A binder for this site on a YhcG N-terminal domain-containing protein from Pseudomonadota faces mixed chemistry: a largely helical surface on which aliphatic and aromatic side chains lie among arginines. Covering nonpolar groups is generally favorable, whereas covering a charge without supplying a partner is costly.

Target sequence: MTTPLIPQSDFNEITQLIHAARQRAVQAVNTGLIELYWQVGQFISRKIEQAEWGNGVVAQLAEHLARTQPGLRGFTRPNLFRMRQFYEGRIQL

Starting design, a 63-residue minibinder: PPTLEEVKRLVEEYAREKAVEYEGDPGKARAVYQLQPLPGQDPDKVVEAYLDFAIEAVRRAQQ

In silico complex, binder last:
């Protein structure tokens, strides 16, 4: 006994659903973290440009966050400078 | 500098363009777009890759 269906169109339909779900998952961006990183970068940029923070303050911030915010990752000294660069929106070269 | 809303739009547009390119490396795509490290990935490196991606999204829009 056989099923007289056209499984190719059904398979294509399922395949399309899978592709769309994969595209949505890959295209998803965490907009809350975009805002956080931009705002942290803005703060750092302003403090440095206004000469309120000298050398080593960003490293001290990274150390402070690592100690006081358990489980927080990504706020290393290099990444804090990347957040500044992200806010400033410009690569001079 | 671009406004926050412009930056969000630019990062989202760039992520759409890169979705096909990253499809062969799901760990990289998840690390960059969703900030979710796969087993064995260093979370600090995931944030680094995301920030490099976000910086590039803004930089290319200014050219």
């Amino acid at each position: 006994m056989t099923t007289p269906l056209i499984p190719q169109s059904d398979f294509n339909e399922i395949t399309q659903l899978i592709h769309a779900a994969r595209q949505r998952a890959v295209q998803a961006v965490n907009t809350g973290l975009i805002e956080l990183y931009w705002q942290v970068g803005q703060f750092i940029s302003r403090k440095i440009e206004q000469a309120e923070w000298g050398n080593g303050v960003v490293a001290q911030l990274a150390e402070h966050l690592a100690r006081t915010q358990p489980g927080l990752r990504g706020f290393t000294r290099p990444n804090l400078f990347r957040m500044r660069q992200f806010y400033e929106g410009r690569i001079q070269l | 500098p671009p406004t926050l809303e412009e930056v969000k739009r630019l990062v989202e547009e760039y992520a759409r363009e890169k979705a096909v390119e990253y499809e062969g490396d799901p760990g990289k795509a998840r690390a960059v777009y969703q900030l979710q490290p796969l087993p064995g990935q260093d979370p600090d490196k995931v944030v680094e890759a995301y920030l490099d991606f976000a910086i590039e999204a803004v930089r290319r829009a200014q050219q």

All structures and outcomes here are computed predictions, with nothing measured in a laboratory.

## Variant 1

Binder swaps A29L, P43K and D44G come together. A29, in helix 2, has no lasting contact. In helix 3, P43 rests against target R73, while D44 forms a salt bridge with R73, touches T76 and hydrogen-bonds to G74 and N79. The variant ranks far worse than the start. L29 grazes target A25 and K43 still meets R73, but G44 retains only its backbone bond to N79. Glycine may loosen the helix, though no swap is isolated.

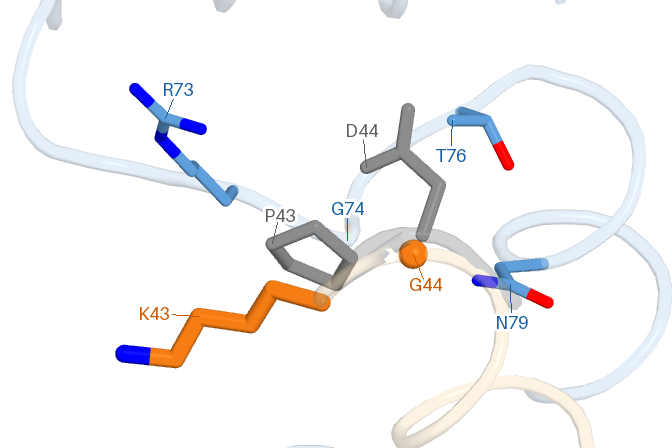
D44G and P43K near target R73, G74, T76 and N79, with old side chains gray, new ones orange and target residues blue. The close-ups each come from a single predicted structure, whose polar contacts are dashed; the text counts only contacts that most of the models share.

## Variant 2

A29G and Y33M alter helix 2, and Y50F alters helix 3. Binder Y33 lies against target V26, and Y50 against I34 and Y37. This combination ranks better and becomes the working design. G29 stays unengaged, M33 makes a backbone hydrogen bond with target N30, and F50 adds target V29. Shedding a hydroxyl plausibly suits this nonpolar patch, but the credit cannot be divided.

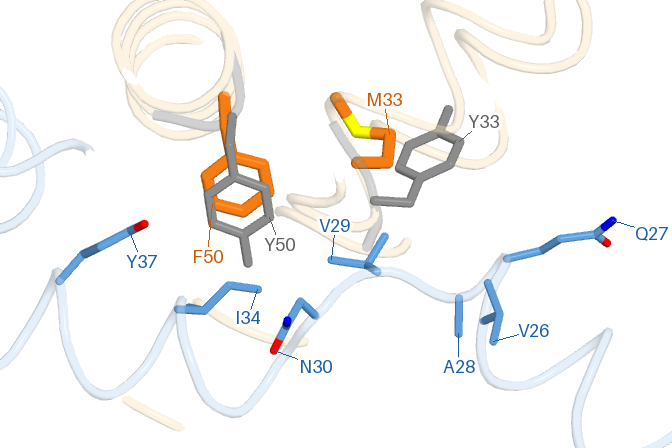
Y50F and Y33M with target V26 to N30, I34 and Y37.

## Variant 3

D44H replaces the binder aspartate paired with target R73. It ranks worse. H44 keeps the hydrogen bonds and still touches R73, but the salt bridges from binder positions 42 and 44 disappear. The bulkier ring may fit poorly beside this target loop.

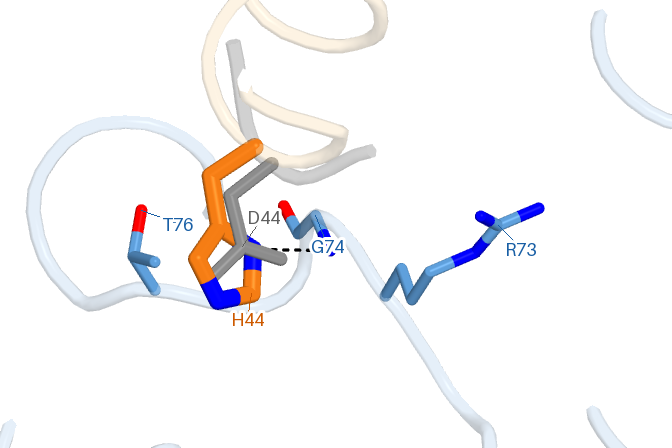
D44H beside target R73, G74 and T76.

## Variant 4

D42Q, in the loop before helix 3, and D44E change both binder partners of target R73. The result ranks far worse. Q42 disengages, and E44 holds only the backbone bond to target N79. Glutamate preserves the charge, so its extra length may be at fault, as may the loss of D42.

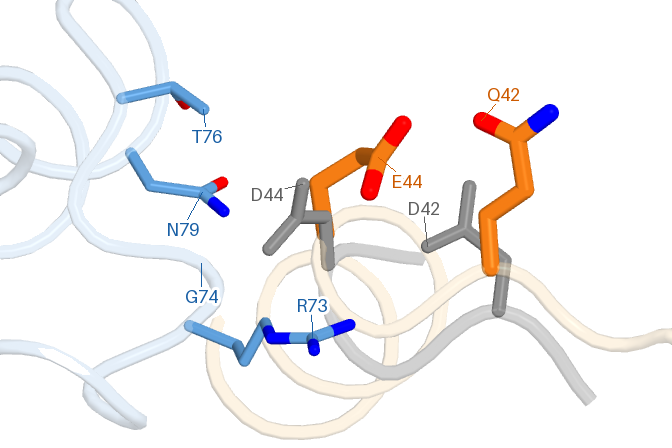
D44E and D42Q with target R73, G74, T76 and N79.

## Variant 5

In helix 3, E48Y replaces a glutamate that lies along target R82 and pairs with its charge. The variant ranks worse. Y48 touches target P78, N79 and R82 without a salt bridge, while binder I55 loses R82 and V58 loses F86. The large ring may disturb how the helix sits.

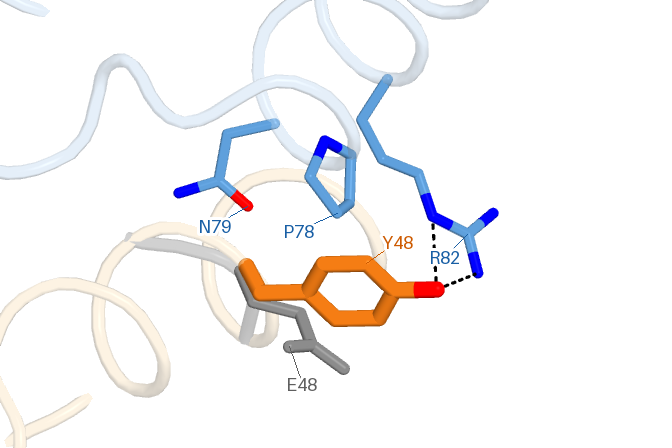
E48Y near target P78, N79 and R82.

## Variant 6

M33L and D44Q change the binder residues bonded to target N30 and the R73 loop, respectively. Together they rank far worse. The new leucine finds no stable partner, and Q44 keeps target T76 and N79 but loses R73 and G74. A longer side chain at 44 is again suspect, although either swap could matter.

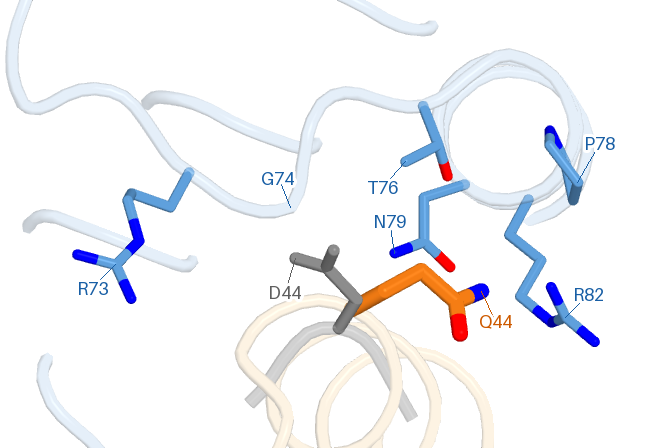
D44Q among target R73, G74, T76, P78, N79 and R82.

## Variant 7

L35G removes a binder loop side chain that rests on target N30, L33 and Y37. The variant ranks better and is carried forward. G35 only brushes target L33, but binder Q34 gains a hydrogen bond to the backbone of target A28, and F50 reaches L33. A smaller, more flexible residue may let its neighbors settle against the target.

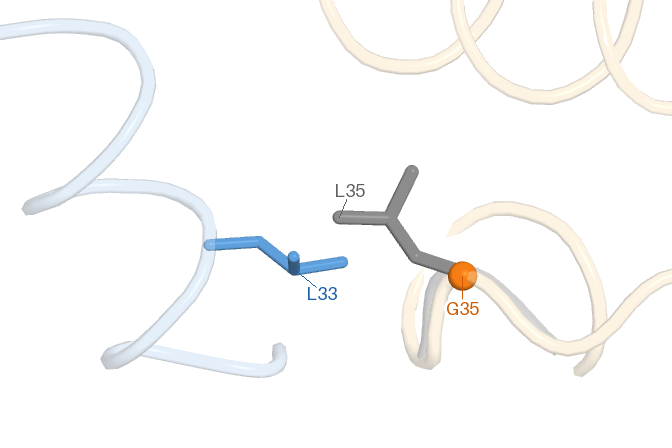
L35G near target L33, with the old binder laid onto the new pose.

## Variant 8

P43A and F50G both fall in helix 3, where P43 touches target R73 and F50 covers target V29, L33, I34 and Y37. This pair ranks far worse. A43 keeps its contact, whereas G50 has none. Emptying the hydrophobic patch and placing glycine within a helix are likely causes, though P43A cannot be excluded.

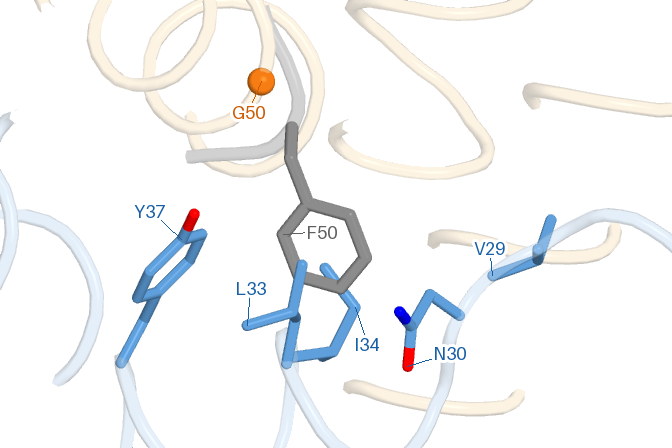
F50G opposite target V29, N30, L33, I34 and Y37.

## Variant 9

P2Y and P26S replace binder loop prolines; P2 skims target W38, and P26 has no persistent contact. The variant ranks better, and both swaps join the working design. Y2 and S26 engage the target no more than the prolines do, so the contacts leave the gain unexplained.

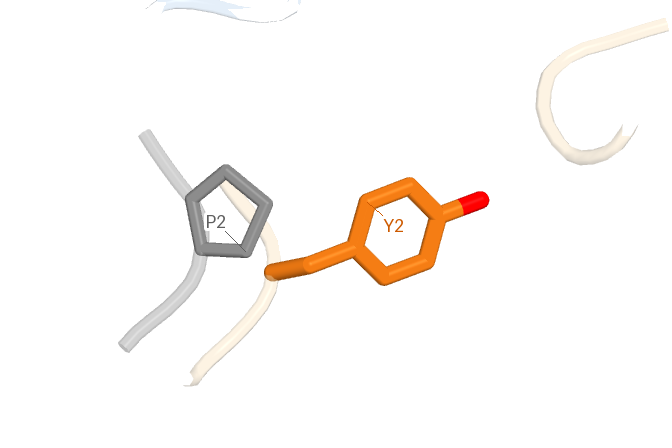
P2Y, with no target residue close enough to be drawn.

## Variant 10

E12D in helix 1 accompanies P43D and D52G in helix 3. Binder E12 lies on target V26 and V29, P43 meets R73, and D52 pairs with R82. The set ranks far worse. D12 merely grazes target Q27 and V29, D43 takes over the R73 salt bridge from binder D44, and G52 loses R82. Shorter reach, lost charge pairing and a looser helix could each contribute.

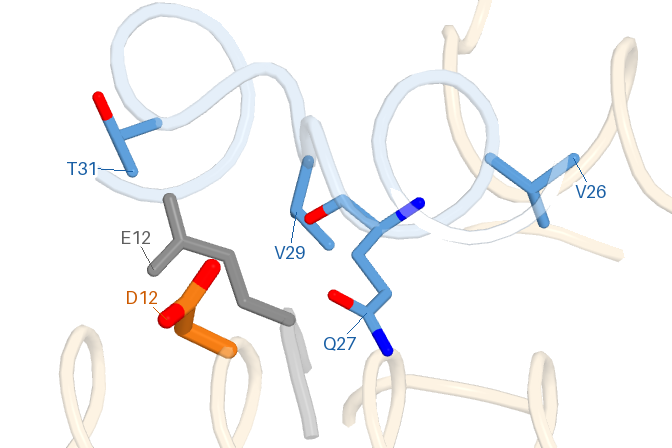
E12D with target V26, Q27, V29 and T31.

## Variant 11

Helix 1 receives A15I and E23Q. A15 lightly touches target A25 and V29, while E23 contacts target A21 and forms a salt bridge with R24. The variant ranks far worse. Neither new residue holds a contact, and binder M33 and Q34 lose their bonds to target N30. Added bulk or lost charge may shift the binder.

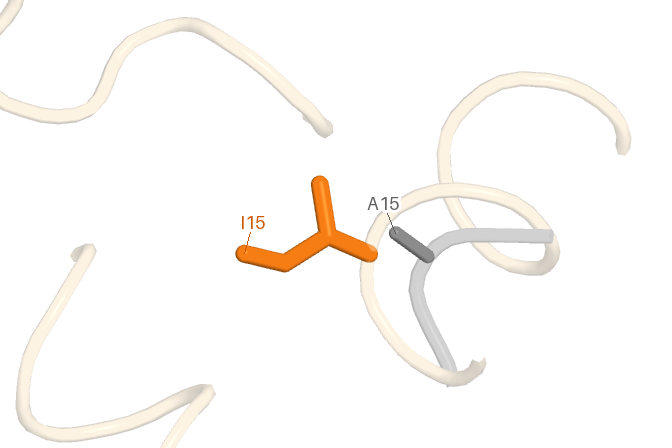
A15I, with the old binder laid onto the new pose and no target residue near enough to draw.

## Variant 12

V47L and I55Y enlarge helix 3 residues: V47 sits on target Y37 and G74, and I55 on R82, Q85 and F86. The pair ranks worse. L47 trades target Y37 for R73, Y55 loses R82, and binder D44 and L51 lose target N79. This face may have little room for larger side chains.

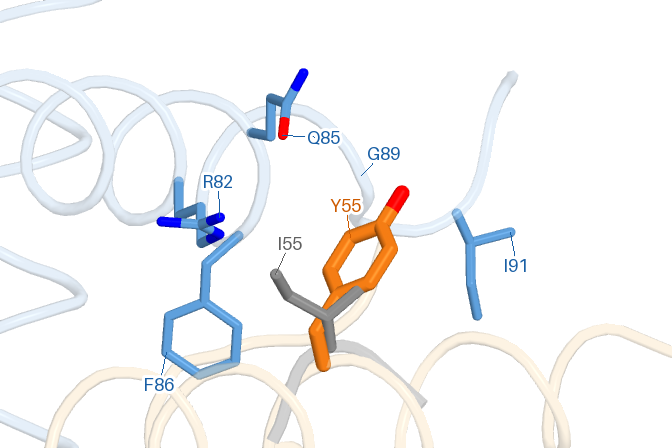
I55Y with target R82, Q85, F86, G89 and I91.

## Variant 13

L4I and A19V in helix 1 come with D44Q. Binder L4 touches target E35 and W38, A19 touches R22, and D44 engages the R73 loop. This variant ranks worse. I4 keeps its partners and V19 adds target A21, while Q44 again loses R73 and G74. Glutamine may fit poorly, but it is not tested alone.

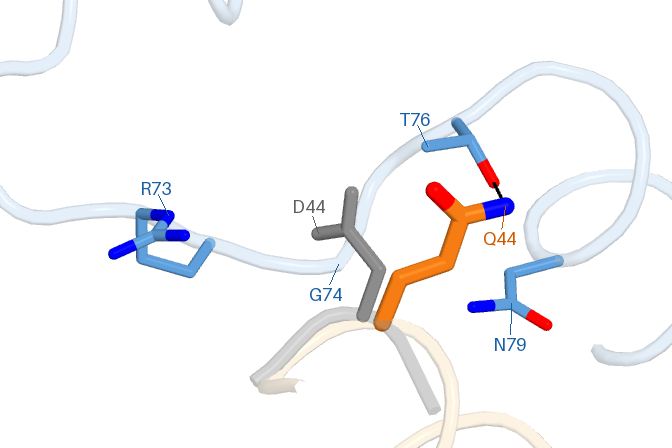
D44Q beside target R73, G74, T76 and N79.

## Variant 14

V7I changes a helix 1 contact with target W38 and F86, and E48S changes a charged partner of target R82. The ranking is about the same, and neither swap is kept. I7 meets the same rings, and S48 touches R82 without a salt bridge. That bridge seems dispensable, unless I7 offsets its loss.

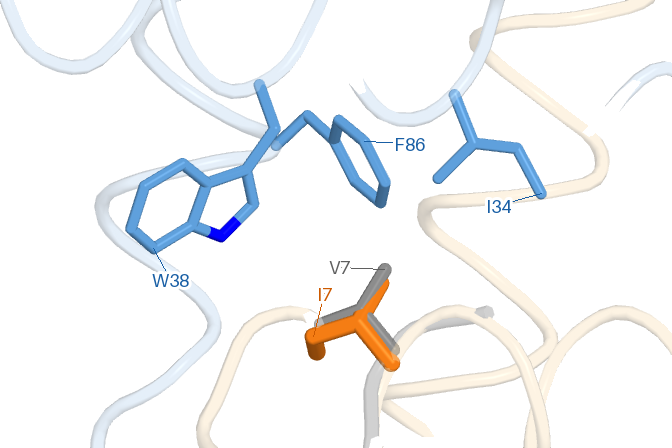
V7I near target I34, W38 and F86.

## Variant 15

A15R lengthens the helix 1 residue that brushes target A25 and V29. It ranks worse. R15 only skims target Q27, binder M33 loses its bond to N30, and F50 loses target L33. As with isoleucine, size may be the difficulty.

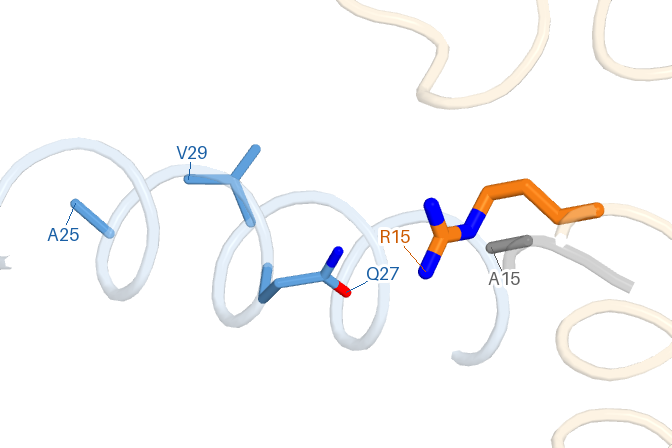
A15R with target A25, Q27 and V29.

## Variant 16

D44A trims the binder residue contacting target R73, G74, T76 and N79. It ranks about level with the working design, which stays unchanged. A44 retains only the backbone bond to N79, while binder V47 gains target N79 and L51 gains F86. Losing aspartate's side-chain contacts therefore seems insufficient to explain earlier results at 44; size and backbone flexibility may matter more.

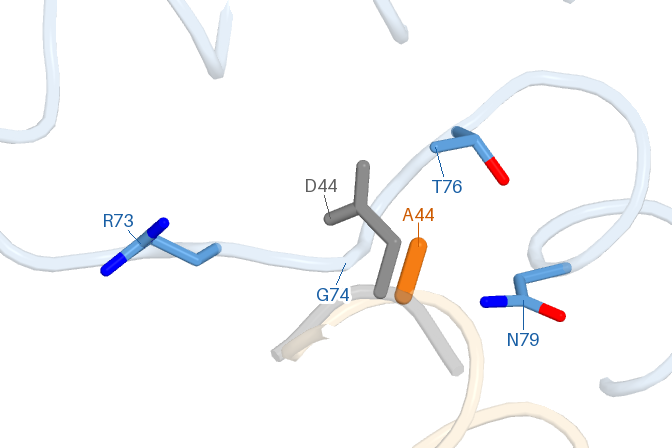
D44A beside target R73, G74, T76 and N79.

## What the target asks of a binder

The best design carries P2Y, P26S, A29G, Y33M, L35G and Y50F. It ranks far better than the start, and its interface is predicted with confidence.

Final sequence: PYTLEEVKRLVEEYAREKAVEYEGDSGKGRAVMQGQPLPGQDPDKVVEAFLDFAIEAVRRAQQ

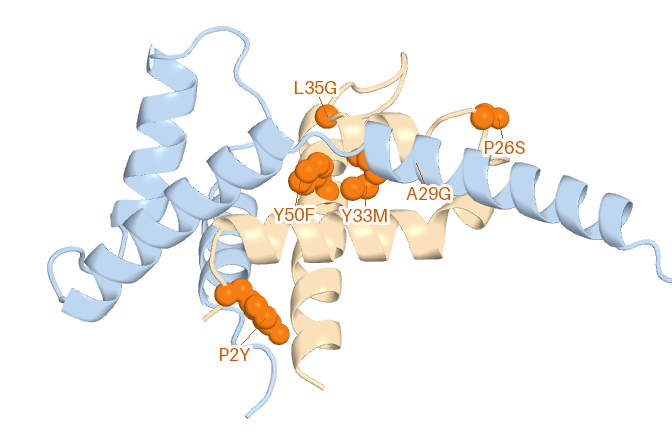
The final complex, with the target pale blue, the binder pale orange and side chains that differ from the start as orange spheres.

The predictions favor a nonpolar core. Binder F50 covers target L33, I34 and Y37, while L4, V7 and V11 span target I34, W38 and F86. Binder V47, L51, A54, I55 and V58 line the surface around target Y37, M83 and F86. At the edges, binder E23 pairs with target R24, and E48 and D52 with R82, although not every salt bridge appears necessary.

They also favor glycine at binder position 35, alanine at 15, aspartate or alanine at 44, and backbone bonds from 33 and 34 to target N30. Bulky replacements at binder positions 15, 44 and 48 are best avoided. On the weaker evidence of combined swaps, so are enlarging 47 and 55, shortening E12, neutralizing E23 and introducing glycine into helix 3.